Residue Changes in a Minibinder Against an IS110 Family Transposase

The target is an IS110 family transposase from Bacilli; the sequence shown may be a single domain of it.

Target sequence: MLYVGIDVAKNKHDVTVIDNTGKMVLNPITITNRKQGFELLHNTLKQLNQNCLIAMEDTGHYALNLLTFLHQNNYQIYTYNPLLIKEFTKSLSLRKTKTDKKDA
Starting binder sequence: QKHINLNELFEKNPDKKSEFFEAFKELVKKVLEKAKKEDGEDAEELTEEKVIALFMAAIPPVVKDLLEEAEAQ

The two are predicted to dock like this:
Amino acid sequence: MLYVGIDVAKNKHDVTVIDNTGKMVLNPITITNRKQGFELLHNTLKQLNQNCLIAMEDTGHYALNLLTFLHQNNYQIYTYNPLLIKEFTKSLSLRKTKTDKKDA
Amino acid sequence: QKHINLNELFEKNPDKKSEFFEAFKELVKKVLEKAKKEDGEDAEELTEEKVIALFMAAIPPVVKDLLEEAEAQ
């Protein structure tokens, strides 16, 4: 099982592919926000020949064409607002939070 | 082919959001322990990029478990 993360932008998308231990399976790639770039991604994932789960940012209009292409090719897709990641990252740092110990 | 909006899922299922966070924390701890052993150095080498990668790795397994748990109830 491979996990594909896509950072969506206006003219390009940055793609990372990792396994279930968090190790990168291939060097990160950049694709254009055009059919040629989408085909490059699709062909790359097909060559890996493993089930893929795709996670991408929901950034509105810039994501629409890529999302449509991935749906047409039957990928399983998870979308999220980047603030969700920030929330969890902040929670990892909560141990530095000063505990209000009231001495009585 | 299934499309899941994680923000909506966790808004509707706050307890499942907590489960996801605990699984994410566990993955982070495992990676930090492994990095300390094998590279022999930085317990603090948790960069934002690595955190994001671990977050993405936790998404599919935790969501799958949530769906299986719902069916069992």
């Amino acid at each position: 099982m491979l996990y594909v993360g896509i950072d969506v932008a206006k003219n390009k998308h940055d793609v990372t592919v990792i396994d279930n231990t968090g190790k990168m399976v291939l060097n990160p790639i950049t694709i254009t926000n055009r059919k040629q770039g989408f085909e490059l991604l699709h062909n790359t994932l097909k060559q890996l020949n493993q089930n893929c789960l795709i996670a991408m940012e929901d950034t509105g209009h810039y994501a629409l064409n890529l999302l449509t292409f991935l749906h047409q090719n039957n990928y399983q897709i998870y979308t999220y607002n980047p603030l969700l990641i920030k929330e969890f990252t902040k929670s990892l740092s909560l141990r530095k939070t000063k505990t209000d110990k009231k001495d009585a | 082919q299934k499309h899941i909006n994680l923000n909506e899922l966790f808004e509707k299922n706050p307890d499942k959001k907590s489960e996801f966070f605990e699984a994410f924390k566990e993955l982070v701890k495992k990676v930090l322990e492994k990095a300390k052993k094998e590279d022999g150095e930085d317990a603090e080498e948790l960069t934002e990029e690595k955190v994001i990668a671990l977050f993405m790795a936790a998404i599919p397994p935790v969501v799958k478990d949530l769906l299986e748990e719902a069916e069992a109830q």

All structures and binding effects described here were computed from models, and none has been tested by experiment.

The first variant carried p.Met56Ile + p.Pro61Leu, both in the binder's third helix. It was predicted to boost binding, so both changes entered the parent. Met56 had rested against target Ala55, whereas Ile56 reached Gly5, Ile6, Asp7, Tyr80 and Ile85. Pro61 had touched target Tyr3; Leu61 kept that contact and added Asn20. A likely reason is that the two aliphatic side chains covered more of the target's surface, though the pair does not show which change mattered more.

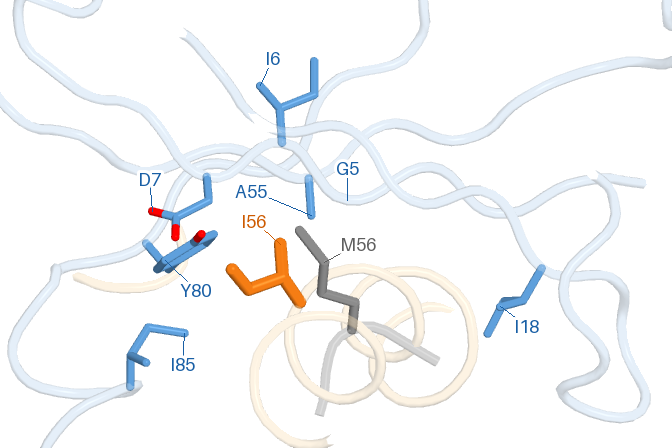
Close-up of p.Met56Ile, with the old side chain in gray, the new one in orange and target residues including Gly5, Ile6, Asp7, Tyr80 and Ile85 in blue. In every panel, a dashed line is a polar contact in that particular model; the discussion ignores those that don't recur across predictions.

Next came p.Leu61His + p.Lys64Met, one helical turn apart. Together they were predicted to diminish binding, and the parent was kept. His61 still lay against target Tyr3 and Asn20, as Leu61 had, and Met64 still lay against Leu53, as Lys64 had. The contacts therefore do not explain the loss.

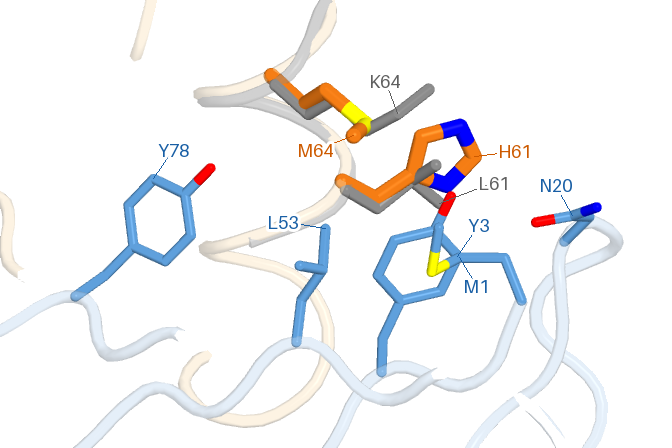
Close-up of p.Leu61His + p.Lys64Met beside target Met1, Tyr3, Asn20, Leu53 and Tyr78.

The variant p.Glu49Lys + p.Ala53Gly altered the start of the same helix. It was predicted to be helpful, and both changes were carried forward. Glu49 had held no lasting contact, while Lys49 settled against target Asp14. Lysine's charge is opposite to that of Asp14 but the same as that of nearby target Lys12, so the charges pull both ways. Gly53 gave up most of Ala53's contact with target Thr16. Elsewhere, binder Lys64 gained contact with target Met1. The pair does not reveal which change helped.

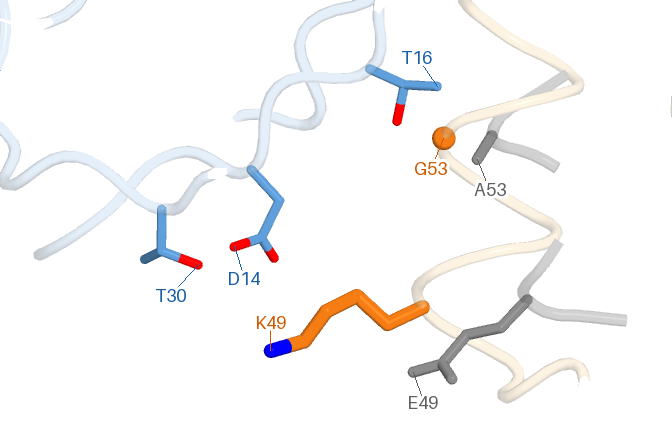
Close-up of p.Glu49Lys + p.Ala53Gly near target Asp14, Thr16 and Thr30.

In p.Lys2Gln + p.Pro60Phe, one change fell in the binder's first loop and the other in helix 3. The variant was predicted to diminish binding severely and was dropped. Gln2 kept the backbone hydrogen bond with target Ile77 but lost the side-chain hydrogen bond that Lys2 had made to the backbone of Asn74. Phe60 still met target Tyr3 and Leu53 but lost Ala55 and Tyr78. The whole pose shifted, and binder His3 came away from target His71. Losing proline's rigid ring may have contributed, but the two changes were not separated.

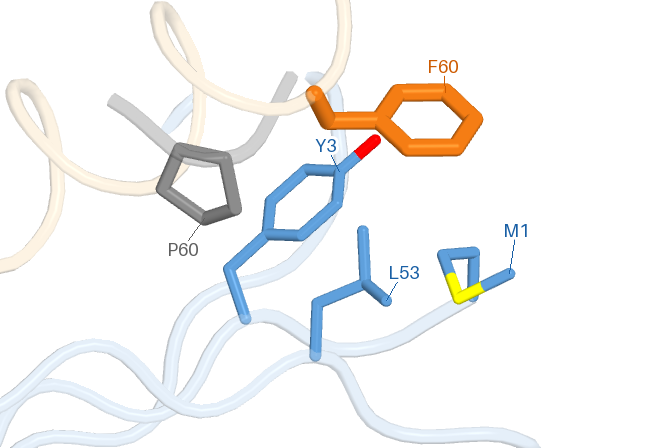
Close-up of p.Pro60Phe near target Met1, Tyr3 and Leu53, with the old binder laid onto the new pose.

The variant p.Asn7Gln + p.Phe24Val touched helices 1 and 2. It was predicted to be harmless, with binding about level with the parent, which stayed in place. The side chain of Asn7 had hydrogen-bonded to the backbone of target Asn81, and Gln7 kept only a faint contact there. Val24 likewise lost most of Phe24's hold on target Phe88. New contacts may have compensated: binder Val28 and Val51 moved against Phe88, and binder Phe20 against Leu84.

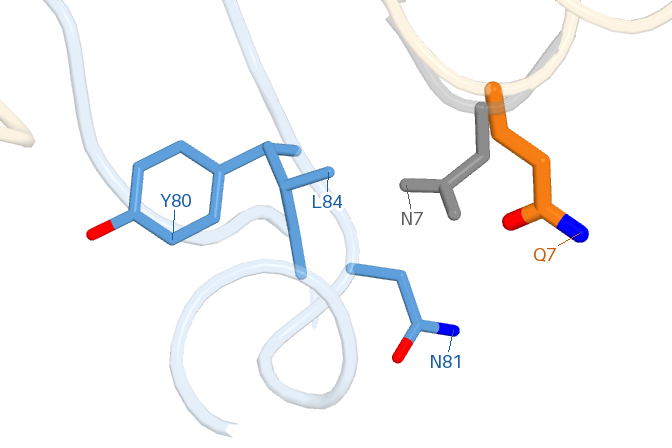
Close-up of p.Asn7Gln near target Tyr80, Asn81 and Leu84.

With p.Lys50Met + p.Leu61Tyr, both in helix 3, the variant was predicted to be harmful, and the parent did not change. Met50 made much less of target Met24 than Lys50 had. Tyr61 stayed on target Tyr3 but no longer met Asn20, and neighboring binder Lys64 lost Met1 and Tyr3. The bulkier tyrosine may have pushed Lys64 aside, although the contribution of Met50 cannot be ruled out.

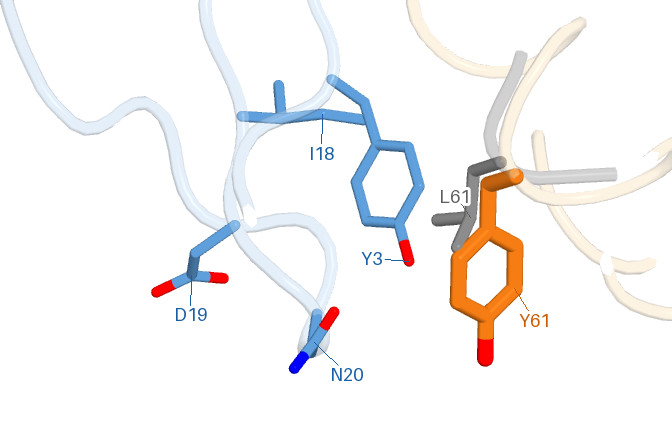
Close-up of p.Leu61Tyr near target Tyr3, Ile18, Asp19 and Asn20.

The variant p.Ile56Phe + p.Lys64Trp placed two aromatic residues in helix 3. Binding was predicted to be about the same, so the changes were harmless but not adopted. Phe56 stayed against target Gly5, Ile6 and Asp7 while losing Ala55 and Tyr80. Trp64 kept all of Lys64's neighbors: Met1, Tyr3 and Leu53. Both sites appear to have room for a large ring, as far as this pair can show.

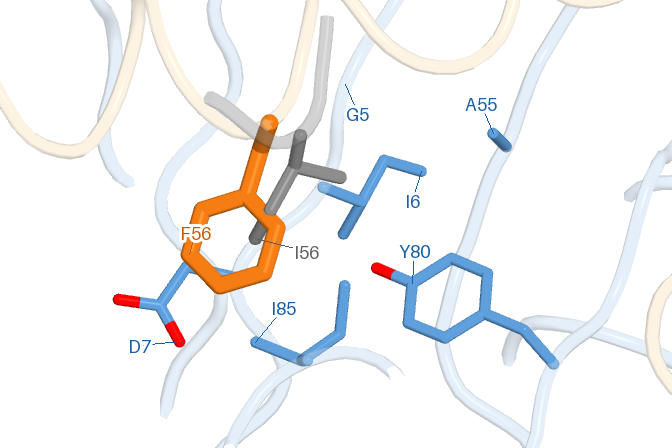
Close-up of p.Ile56Phe near target Gly5, Ile6, Asp7, Ala55, Tyr80 and Ile85.

Three changes were combined in p.Leu6Val + p.Leu61Met + p.Val63Trp, the first in helix 1 and the others in helix 3. Predicted binding fell sharply, and none was kept. Val6 held target Tyr78 and Thr79, along with the backbone hydrogen bond to Thr79, but lost Tyr80. Met61 had no lasting contact, where Leu61 had met Tyr3 and Asn20. Trp63 remained on Tyr78, as Val63 had been. The pose shifted, and binder His3 lost target His71. Tryptophan's much greater size may have forced the shift, but no single change can be blamed.

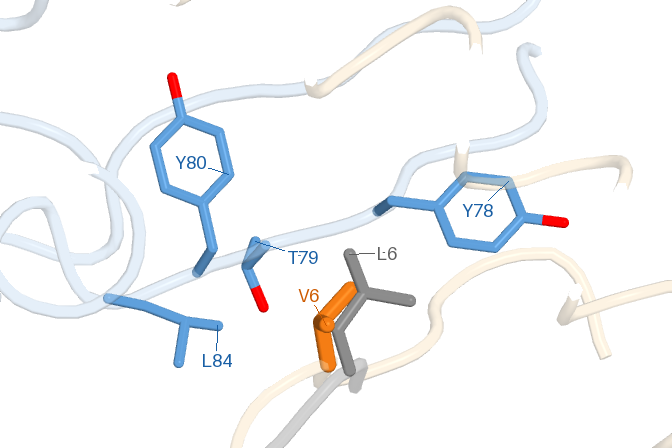
Close-up of p.Leu6Val near target Tyr78, Thr79, Tyr80 and Leu84.

The variant p.Phe21Met + p.Pro60Val joined a change in helix 2 to one in helix 3. It was predicted to be very harmful, and the parent stood. Met21 kept target Phe88 but lost Leu84. Val60 touched everything Pro60 had: Tyr3, Leu53, Ala55 and Tyr78. Nearby, binder Ala57 lost Thr16 and binder Ile59 lost Ala55. Methionine's lack of an aromatic ring may have weakened the grip at position 21, while the contacts of Val60 itself show no cause for the drop.

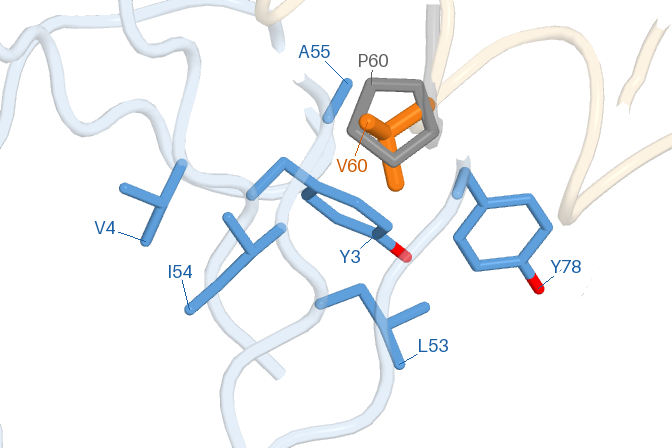
Close-up of p.Pro60Val near target Tyr3, Val4, Leu53, Ile54, Ala55 and Tyr78.

In p.Lys25Arg + p.Lys64His, the changes sat in helices 2 and 3. They were predicted to be harmless, leaving binding roughly unchanged, and the parent was retained. Arg25 moved from target Phe88 to Leu92, while His64 kept Tyr3 and Leu53 but gave up Met1. Arginine preserves lysine's positive charge, which may be why the first swap was tolerated.

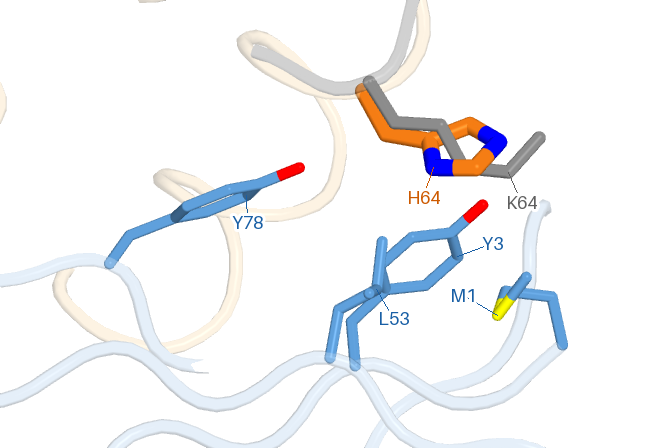
Close-up of p.Lys64His near target Met1, Tyr3, Leu53 and Tyr78.

The variant p.Leu6Asn + p.Ile59Leu altered helices 1 and 3. It was predicted to diminish binding greatly and went no further. Leu6 had lain against target Tyr78, Thr79 and Tyr80; Asn6 kept only the backbone hydrogen bond with Thr79. Leu59 held Tyr80 and gained Leu84 but lost Ala55 and Ile85. Backbone hydrogen bonds from binder Lys2 and Ile4 to target Ile77 also disappeared. Asparagine's polarity probably suited this largely greasy spot poorly, though Leu59 may have shared in the loss.

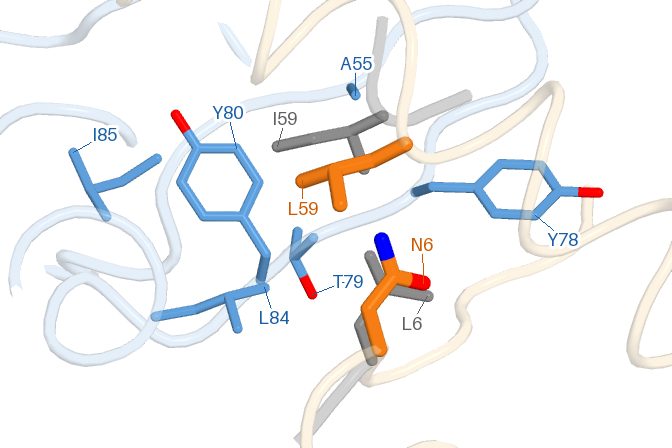
Close-up of p.Leu6Asn + p.Ile59Leu near target Ala55, Tyr78, Thr79, Tyr80, Leu84 and Ile85.

Next, p.Phe21Tyr + p.Phe55Leu + p.Lys64His changed one residue in helix 2 and two in helix 3. The variant was predicted to boost binding, and all three changes joined the parent. Tyr21 kept Phe21's contacts with target Leu84 and Phe88 and added a side-chain hydrogen bond to the backbone of Leu84. Leu55 moved from Thr89 to Phe88. His64 gained a hydrogen bond to Tyr3 and stayed on Leu53, though it lost Met1. The hydroxyl that tyrosine adds is a plausible source of benefit, but the trio does not isolate it.

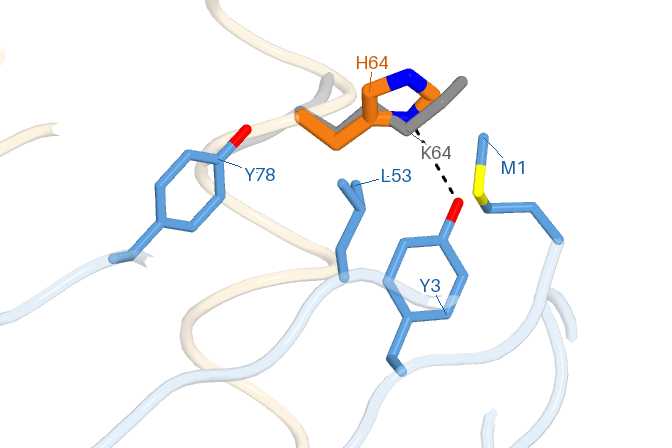
Close-up of p.Lys64His near target Met1, Tyr3, Leu53 and Tyr78.

The variant p.Lys49Glu + p.Leu61Pro restored the starting residues at both positions. It was predicted to be harmless, with binding much as before, and the parent was unchanged. Lys49 had formed a salt bridge with target Asp14; Glu49 instead put a like charge beside it. Pro61 kept Tyr3 but lost Asn20. The lost salt bridge would be expected to cost something, so the contacts do not account for the even result.

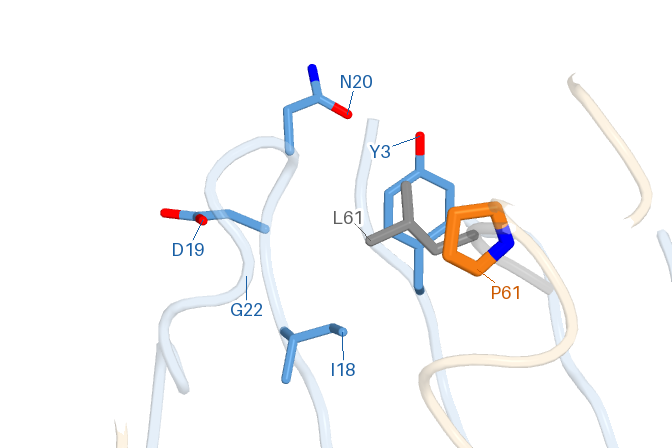
Close-up of p.Leu61Pro near target Tyr3, Ile18, Asp19, Asn20 and Gly22.

With p.Lys49His + p.Ala57Val, helix 3 changed at two positions. The variant was predicted to be harmful, and neither change was kept. His49 lost the salt bridge and most of its contact with target Asp14. Val57 kept Ala57's contacts with Thr16 and Ile18 and added Tyr3, Val4 and Gly5. Even so, contacts were lost elsewhere, including that of binder Val31 with target Gly22. Valine's extra bulk may have disturbed the fit despite its added contacts, but His49 could equally be responsible.

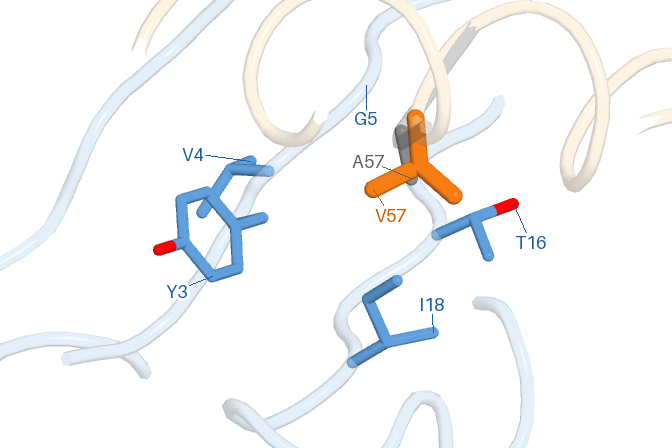
Close-up of p.Ala57Val near target Tyr3, Val4, Gly5, Thr16 and Ile18.

The variant p.Ala57Gly + p.Ile59Ala trimmed two side chains in helix 3. A large loss of binding was predicted, and the parent remained. Gly57 kept only slight contact with target Tyr3, Gly5 and Ile18. Ala59 had no lasting contact at all, where Ile59 had rested against Ala55, Tyr80 and Ile85. Binder His3 also lost target His71. The smaller side chains probably left greasy surface uncovered, with the two effects mixed together.

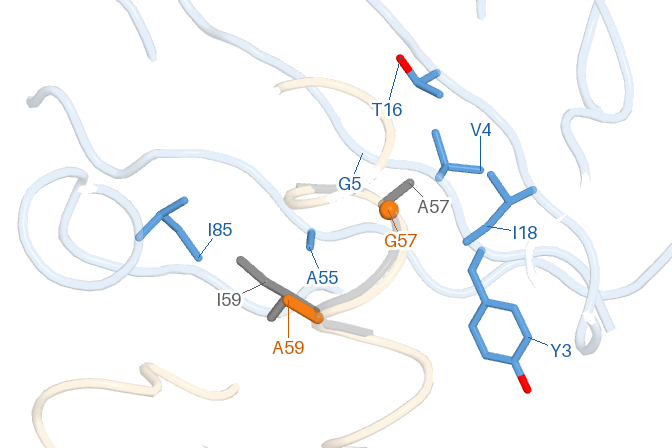
Close-up of p.Ala57Gly + p.Ile59Ala near target Tyr3, Val4, Gly5, Thr16, Ile18, Ala55 and Ile85.

In p.Leu6Ile + p.Glu11Arg, both changes lay in helix 1. The variant was predicted to be helpful, and both were carried into the parent. Ile6 kept every neighbor of Leu6, namely target Tyr78, Thr79 and Tyr80, as well as the backbone hydrogen bond with Thr79. Neither Glu11 nor Arg11 held a lasting contact. Binder Ile59 gained Leu84, while binder Lys2 lost Asn74 and binder His3 lost Leu67. These modest shifts do not clearly explain the gain.

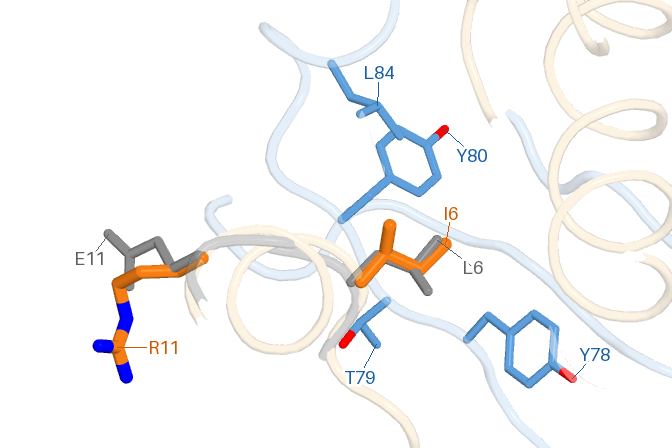
Close-up of p.Leu6Ile + p.Glu11Arg near target Tyr78, Thr79, Tyr80 and Leu84.

The variant p.Lys2Asn + p.Asn7Asp + p.Phe24Thr spanned the first loop and helices 1 and 2. It was predicted to be strongly harmful, and the parent was kept. Asn2 preserved the backbone hydrogen bond with target Ile77, and Asp7 preserved Asn7's contacts with Tyr80 and Asn81. Thr24 stayed on Phe88 but lost Ile85. Farther away, binder Tyr21 lost its hydrogen bond to the backbone of Leu84, and binder Lys34 lost its bond to the backbone of Thr21. Threonine is more polar than phenylalanine or valine and may suit this greasy site less, but three changes came together.

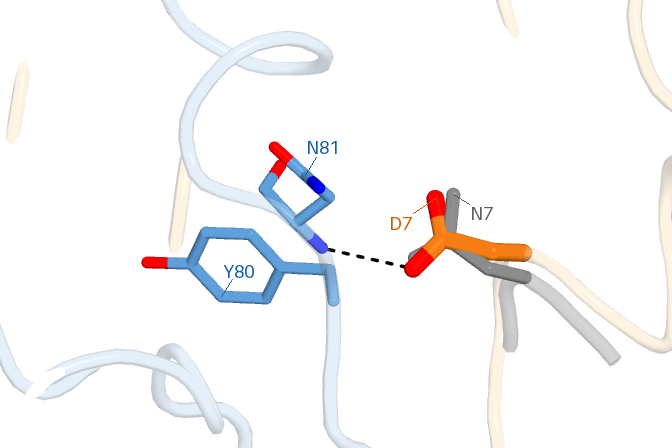
Close-up of p.Asn7Asp near target Tyr80 and Asn81.

With p.Glu38Asn + p.Leu55Met + p.Pro60Asp, one change fell in helix 2 and two in helix 3. The variant was predicted to diminish binding severely and was set aside. Asn38 lost a contact with target Met24 that had been slight already. Met55 moved from Phe88 to Tyr80 and Ile85. Asp60 stayed on Leu53 and formed a hydrogen bond to Tyr78 but lost Tyr3 and Ala55. The pose shifted, and binder His3 left His71. A charged aspartate beside Leu53 is a plausible problem, though not an isolated one.

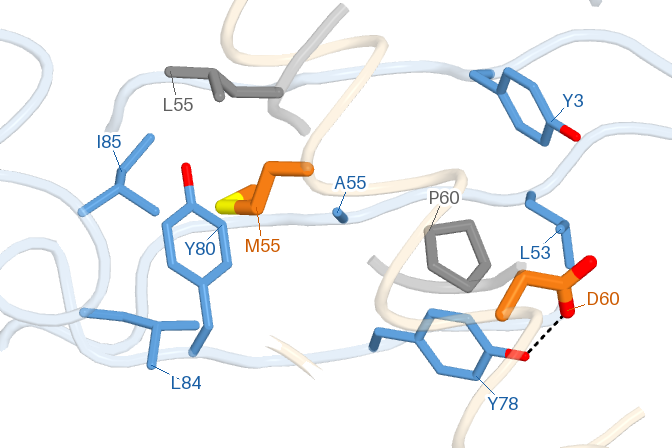
Close-up of p.Pro60Asp + p.Leu55Met near target Tyr3, Leu53, Ala55, Tyr78, Tyr80, Leu84 and Ile85, with the old binder laid onto the new pose.

The variant p.Lys2Asn + p.Tyr21Phe changed the first loop and helix 2. It was predicted to be harmful, and the parent stayed as it was. Asn2 kept the backbone hydrogen bond with target Ile77 and gained contact with Gln76. Phe21 remained on Phe88 but lost both its contact with Leu84 and the hydrogen bond to that residue's backbone. Removing tyrosine's hydroxyl accounts for the missing bond and may explain part of the loss; Asn2 may also have contributed.

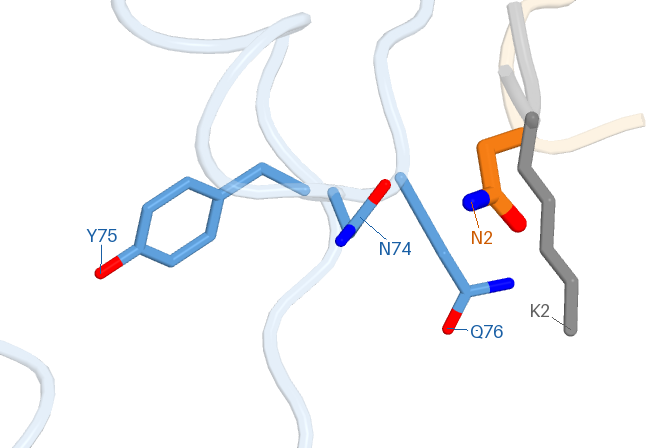
Close-up of p.Lys2Asn near target Asn74, Tyr75 and Gln76.

The best design overall was therefore the variant that introduced Ile6 and Arg11, built on the earlier gains at positions 21, 49, 53, 55, 56, 61 and 64. Its binding is predicted to be far better than that of the starting binder.

Final binder sequence: QKHININELFRKNPDKKSEFYEAFKELVKKVLEKAKKEDGEDAEELTEKKVIGLLIAAIPLVVHDLLEEAEAQ

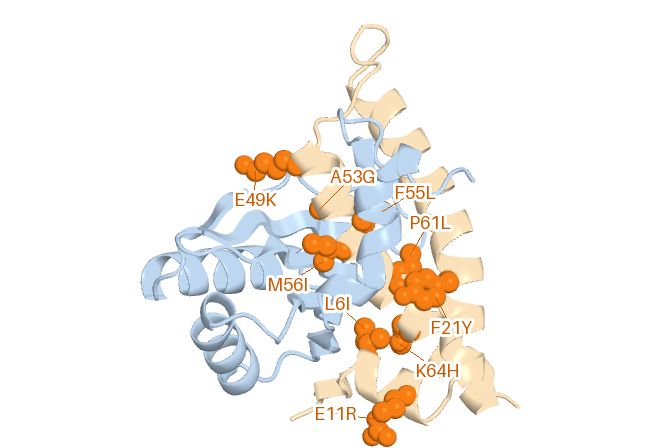
The whole final complex, with the target in pale blue, the binder in pale orange and the side chains that differ from the start shown as orange spheres.

The predictions favor a binder that covers the target's greasy surface with well-sized side chains and adds a few hydrogen bonds at its edges. Position 6 favors isoleucine or leucine against Tyr78, Thr79 and Tyr80; valine and asparagine appeared only in much weaker variants. Position 59 favors isoleucine, which reaches Ala55, Tyr80, Leu84 and Ile85. Position 57 favors alanine, since both glycine and valine accompanied losses. Position 60 favors proline: phenylalanine, valine and aspartate all came with large drops, though always alongside other changes.

At position 21, tyrosine is favored for its aromatic ring against Leu84 and Phe88 and its hydrogen bond to the backbone of Leu84. Position 24 tolerated valine in place of phenylalanine, while threonine appeared in a much weaker variant. At position 7, a neutral amide looks safer than aspartate. Lysine is the cautious choice at position 2, where glutamine and asparagine occurred only in weaker variants.

Other positions are more forgiving. Position 56 accepted isoleucine or phenylalanine, position 61 leucine or proline, and position 64 lysine, histidine or tryptophan. The charge at position 49 remains an open question, because lysine arrived with a gain, yet returning to glutamate cost little. The main things to avoid are polar or charged residues in the greasy patches, side chains trimmed until they leave gaps, and the loss of Pro60. Because most changes were modelled in combination, each preference is a starting point for single-change tests.